Changes to a minibinder against a bacterial four helix bundle protein

The target is a bacterial four helix bundle protein, or possibly one domain of it: MGEGFHEKLKRLIHEYIRLSYVHTKKYPADERFGLTSQDRRAAVSVMSNYVEGHGRIKIGSKQNFYEISFASLKESIYCRFLAQELLYITKEEYTKAFALKDEIAAMLYTTIKGLEKDKST

The starting minibinder is: ELEELIKKYNEVDDKLANAEEVDKDFIDDFLDDMEELAKLLKKLEDEDDEEVEYYKEEIKSMNKLGKAMKKFFQ

Folding the sequences together gives this model.
């Protein structure tokens, strides 16, 4: 059997987090308490909230955590955008992170919309 | 002390940056590392030091990741 939707989403989020750790190592020491911390914490929050939402029973609770995961992803990629603009990472590195973000965002959106369909059924 | 904490933290940080696959062995090793980091932080619990606080917050984030990875087998 091939990889399921849930397993694929977890794998992509993990790869995004791994890439966050790779990229933020290139940020200057001055960013330790700033952009480095903000980027890493937001990236981790994508996974922690996704898994929390998946494990919840009540649809409203699942939706809340999935939406926090979605928001965390946007925060993380904005940090990565700023890092690229400040020349801490290359445009190519940013593009790789952005491509992962796009796929994760689409799958999170599908997950959230799937909950809305279930509520109406 | 702080140097020992930083050395262990950087080791775990490198493991995360290099982990292309997440399996049970990786998760178990990571959780063991989190317990080691917790022990090292406890030695510094009374320190009022900005750098100690930085690593405390970073390790807290790593713990959230560890808990999420542990749930992979639900």
């Amino acid at each position: 059997m091939g990889e399921g939707f849930h397993e694929k989403l977890k794998r992509l989020i993990h790869e995004y987090i791994r890439l966050s750790y790779v990229h933020t190592k290139k940020y200057p020491a001055d960013e330790r308490f700033g952009l480095t911390s903000q980027d890493r914490r937001a990236a981790v929050s994508v996974m922690s909230n996704y898994v929390e939402g998946h494990g919840r029973i009540k649809i409203g609770s699942k939706q809340n955590f999935y939406e926090i995961s979605f928001a965390s992803l946007k925060e993380s990629i904005y940090c990565r955008f700023l890092a690229q603009e400040l020349l801490y990472i290359t445009k190519e590195e940013y593009t790789k992170a952005f491509a992962l973000k796009d796929e994760i965002a689409a799958m999170l959106y599908t997950t959230i919309k799937g909950l809305e369909k279930d509520k109406s059924t | 002390e702080l140097e020992e904490l930083i050395k262990k933290y950087n080791e775990v940080d490198d493991k995360l940056a290099n982990a292309e696959e997440v399996d049970k062995d990786f998760i178990d090793d990571f959780l063991d590392d989190m317990e080691e980091l917790a022990k090292l932080l406890k030695k510094l619990e009374d320190e009022d030091d900005e750098e100690v606080e930085y690593y405390k917050e970073e390790i807290k984030s790593m713990n959230k990741l560890g808990k999420a990875m542990k749930k992979f087998f639900q």

All structures and binding changes here come from computational predictions of the interface, and none is measured.

Round 1 makes D13W in the binder's first helix, and predicted affinity falls sharply. D13 lies against the target's Y21 and forms salt bridges with its K25 and R40. With tryptophan, the complex cannot be modelled reliably. A bulky, uncharged ring probably fits poorly among these basic side chains. The starting design remains the running best.

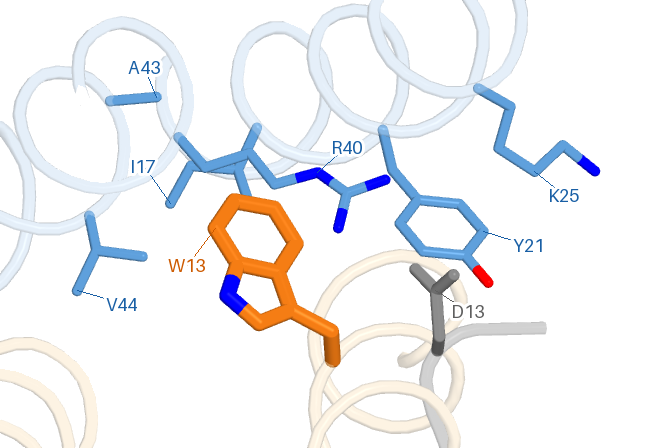
D13W with target residues including Y21, K25 and R40, in the colours used for all close-ups: old side chain gray, new side chain orange, target blue. These views use one predicted model apiece and draw its polar contacts as dashes; the text goes by what most predictions agree on, which may be fewer bonds.

Round 2 tries D13E, which is expected to enhance affinity. Glutamate keeps the salt bridge to the target's R40, while the K25 salt bridge gives way to simple contact and the Y21 contact drops out. The binder's E58 also gains a salt bridge to R40. The longer side chain may meet the arginine more comfortably. D13E is carried forward.

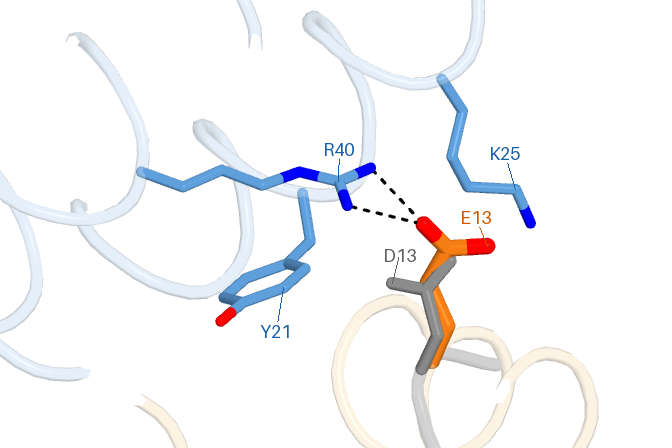
D13E beside the target's Y21, K25 and R40.

Round 3 introduces A68Y in the third helix, and the design is expected to be a much weaker binder. The small alanine sits against the target's V51, and the tyrosine variant yields no dependable complex. The helices probably approach too closely here to admit a ring. A68 stays.

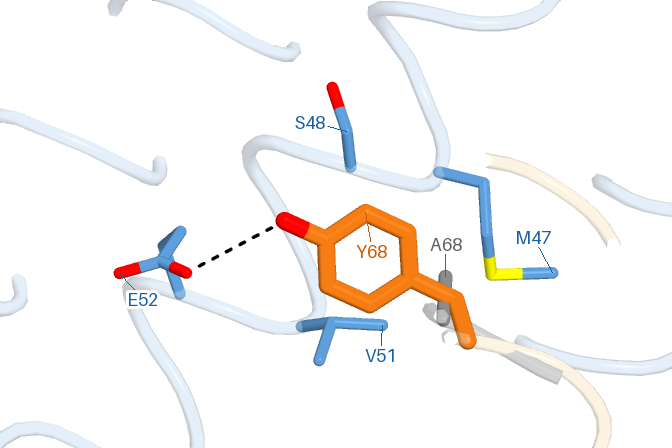
A68Y with the target's M47, S48, V51 and E52.

In round 4, E58Q scores above the running best. This third-helix position trades its salt bridge with the target's R40 for hydrogen bonds to both S37 and R40, and the binder's K64 gains a hydrogen bond to the target's S45. An amide can donate as well as accept hydrogen bonds, which may suit a site shared by serine and arginine, especially as the binder's E13 already offers R40 a negative charge. E58Q is kept.

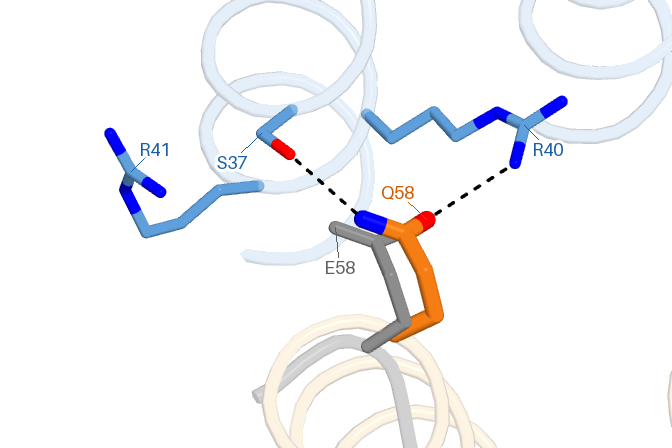
E58Q near the target's S37, R40 and R41.

Round 5 combines V22Q+Y55E, and predicted affinity drops steeply. In the running best, the loop residue V22 rests on the target's H14, and Y55 in the third helix hydrogen bonds to the target's R32. The variant has no trustworthy bound model. Losing nonpolar surface at either site could be responsible, and neither change is kept.

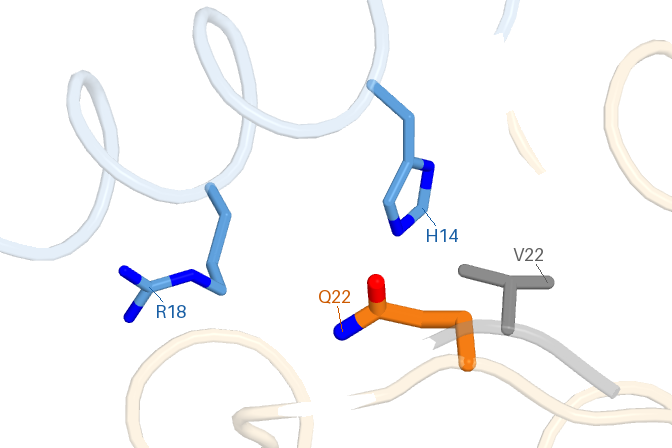
V22Q with the target's H14 and R18.

Round 6 tests K64M in the third helix, with predicted affinity essentially unchanged. Lysine lies along the target's V44 and S48 and hydrogen bonds to S45; methionine touches the same residues without the hydrogen bond. Elsewhere, the binder's E53 and A68 pick up the target's F33 and M47 respectively, while its F72 loses H6, Y50 and V51. A long, flexible side chain seems sufficient here, charged or not. K64 stays.

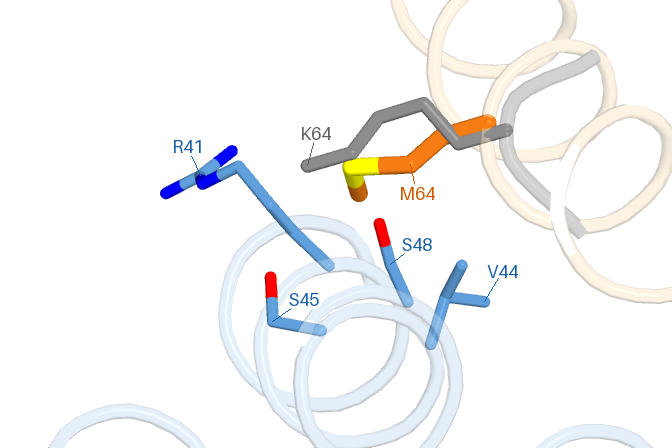
K64M alongside the target's V44, S45 and S48.

Round 7 makes A17I+S61D, in the first and third helices, and the result is expected to be a stronger binder. Isoleucine retains alanine's backbone hydrogen bond to the target's R18 and adds nonpolar contact with Y21 and V22. S61 only grazes the target's Y21, R41 and V44, whereas aspartate settles against R41, a favorable neighbor for an acid, though no salt bridge appears. The binder's E13, A19 and E20 lose contacts with the target's K25, H14 and R18 respectively. Either change could supply the gain, and both are carried forward.

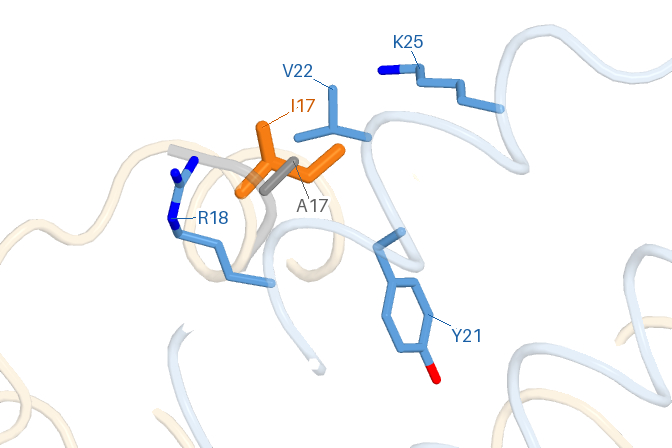
A17I among the target's R18, Y21, V22 and K25.

In round 8, E57Q scores level with the running best. The third-helix glutamate hardly reaches the target's R41, and glutamine leans on F33 instead. With no salt bridge to lose, the charge appears to matter little. The change is set aside.

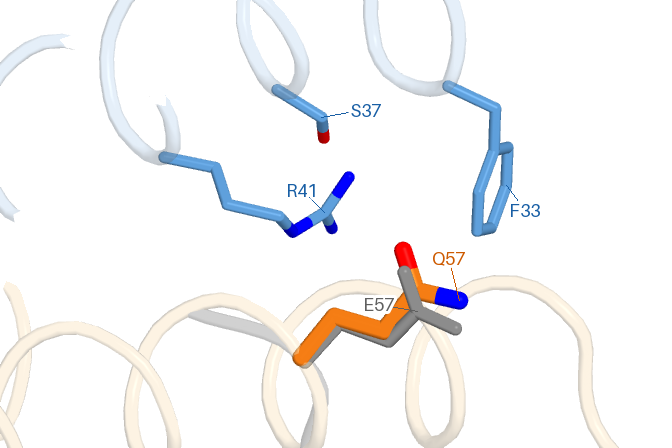
E57Q with the target's F33, S37 and R41.

Round 9 tries Q58K, which is expected to reduce affinity greatly. The glutamine's hydrogen bonds to the target's S37 and R40 disappear, and lysine places a positive charge close to R40. Repulsion is the likely cause, since both the acid and the amide fare better beside this arginine. Q58 stays.

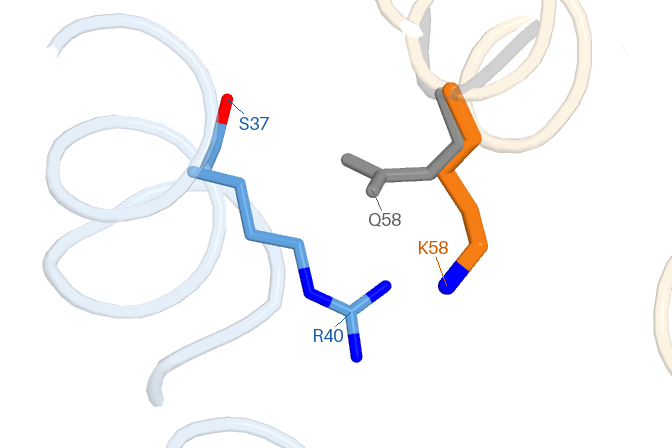
Q58K next to the target's S37 and R40.

Round 10 makes D49S in a binder loop, and predicted affinity holds steady. Neither residue has a lasting contact with the target. The binder's distant F72 regains contact with the target's Y50 and V51, to no evident benefit. D49 is retained.

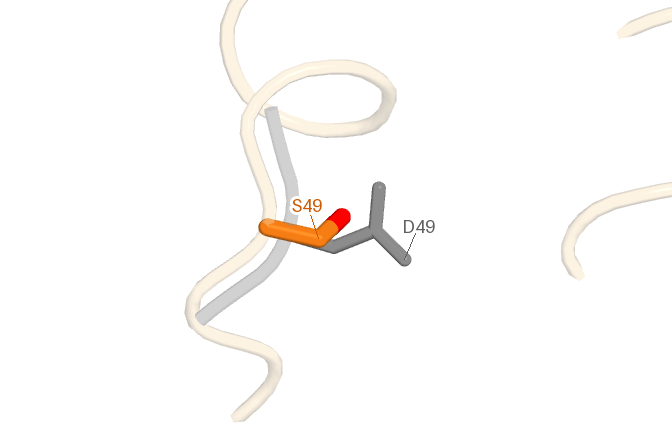
D49S, with no target residue near enough to be drawn.

Round 11 brings I17D+E51V, which scores far below the running best. I17 covers the target's Y21 and V22 and bonds through its backbone to R18, while E51 in the third helix forms a salt bridge with the target's R32. No convincing complex emerges for the variant. Putting an acid on a nonpolar patch and removing a charge pair are both plausible costs, and this round cannot separate them. Both changes are dropped.

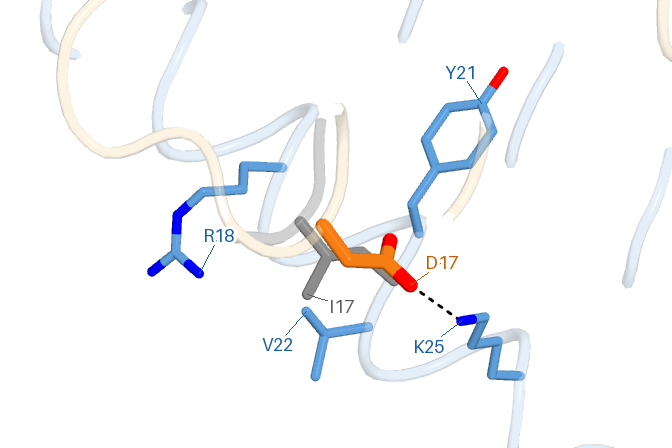
I17D facing the target's R18, Y21, V22 and K25.

Round 12 tests F72L near the end of the third helix, and it is expected to leave affinity much as it is. Leucine preserves phenylalanine's contacts with the target's K10 and M47 and also reaches V51. This suggests that a sizeable nonpolar side chain will do, aromatic or not. F72 stays.

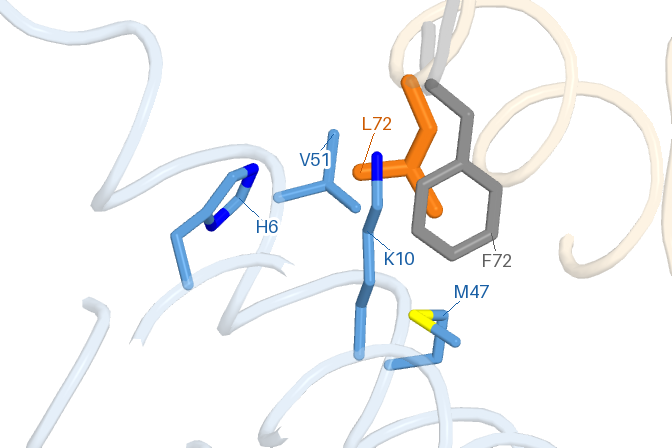
F72L with the target's H6, K10, M47 and V51.

With E53K in round 13, predicted affinity barely moves. Both side chains lie against the target's F33 from the third helix, although the binder's E50 loses its own contact with that ring. The contact probably uses the carbon stem that glutamate and lysine share, so reversing the charge makes little difference. E53 is retained.

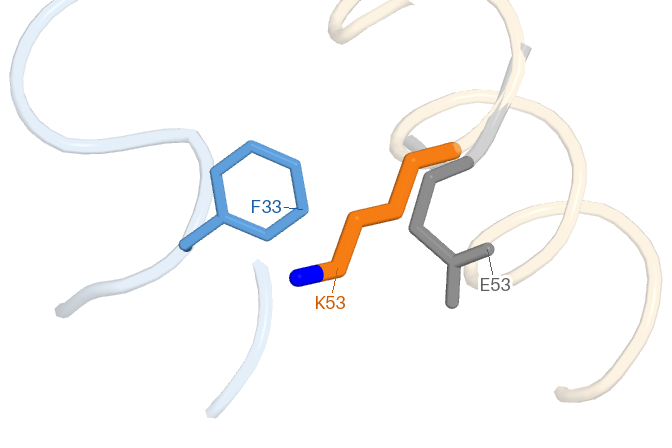
E53K beside the target's F33.

Round 14 makes K71H in the third helix, and the design is expected to bind about as well as the running best. Histidine maintains the contact with the target's V51 but gives up the salt bridge to E52. That pair lies at the end of the interface, where exposure to water may limit its value. K71 stays.

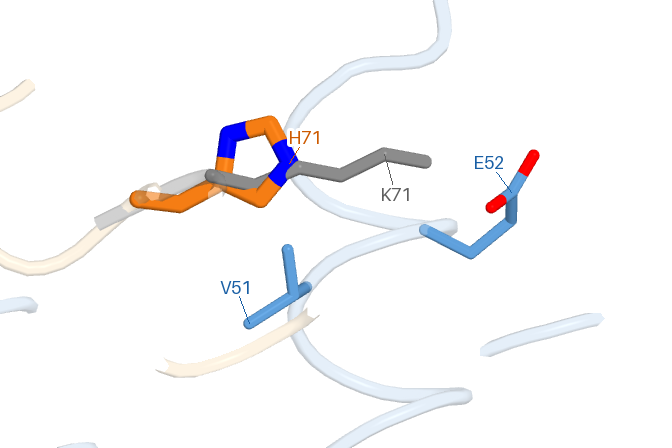
K71H near the target's V51 and E52.

Round 15 combines Q58I+L65N, and predicted affinity falls a long way. Q58 hydrogen bonds to the target's S37 and R40, and L65, further along the same helix, nestles against the target's I17 and V44. The variant's binding arrangement is too uncertain to read. Each change plausibly mismatches its site, one putting a hydrocarbon among polar partners and the other an amide among hydrocarbons, but their shares are unknown. Neither is kept.

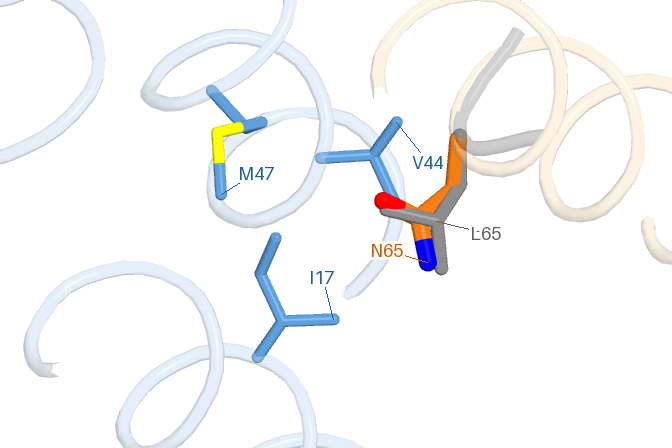
L65N with the target's I17, V44 and M47.

In round 16, E13Q scores on a par with the running best. As modelled in that design, E13 touches the target's Y21 and forms salt bridges with K25 and R40. Glutamine keeps Y21 and hydrogen bonds to R40, and the binder's Y54 gains a hydrogen bond to R40 as well. Given the aspartate and tryptophan results, reach and polarity seem more important here than a full charge. E13 stays.

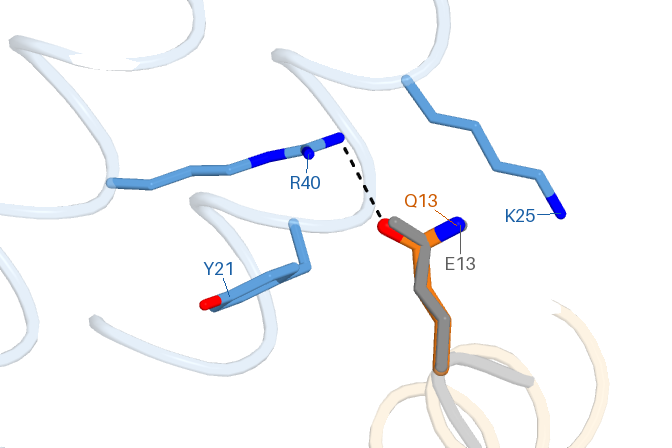
E13Q with the target's Y21, K25 and R40.

Round 17 makes Y54F+L65R in the third helix, which is expected to weaken binding severely. Y54 lies against the target's R32 and F33, and L65 against its I17 and V44. The variant gives no reliable complex. Phenylalanine removes only a hydroxyl, so a long, charged arginine on the nonpolar patch is the likelier cause, though neither change is tested alone. Both are discarded.

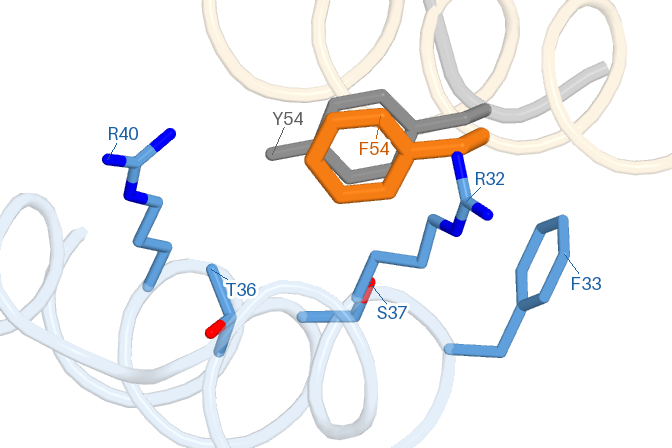
Y54F with the target's R32, F33, T36, S37 and R40.

The overall best is the design from round 7, which carries D13E+A17I+E58Q+S61D. Its interface is predicted with confidence, and it is expected to be a much stronger binder than the starting design.

Its sequence is: ELEELIKKYNEVEDKLINAEEVDKDFIDDFLDDMEELAKLLKKLEDEDDEEVEYYKEQIKDMNKLGKAMKKFFQ

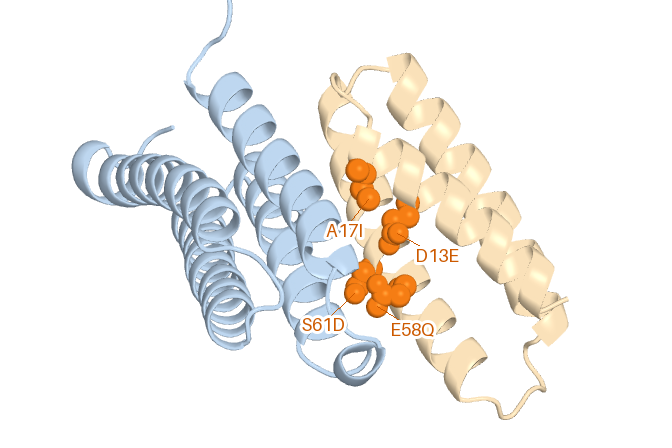
The whole final complex, with the target pale blue, the binder pale orange and the side chains that differ from the start as orange spheres.

For this target, the predictions favor a binder that meets the basic residues with polar or acidic side chains. The clearest preferences surround the target's R40: glutamate or glutamine at binder position 13, and glutamine at 58, where it also reaches S37. In the final model, the binder's Y9 hydrogen bonds to R40 too, D14 pairs with K25, E51 pairs with R32, and D61 lies against R41.

The predictions also favor nonpolar cover for the target's nonpolar patches: isoleucine at binder position 17 over Y21 and V22, leucine at 65 against I17 and V44, and valine at 22 on H14, although these are tested only in combined changes. Position 68, facing the target's M47 and S48, appears to need a small side chain, while 72 accepts phenylalanine or leucine. Binder positions 49, 53, 57, 64 and 71 tolerate the alternatives tried. The choices to avoid are a bulky ring at 13 or 68, a positive charge at 58 and, less certainly, polar or charged side chains at 17, 22 and 65.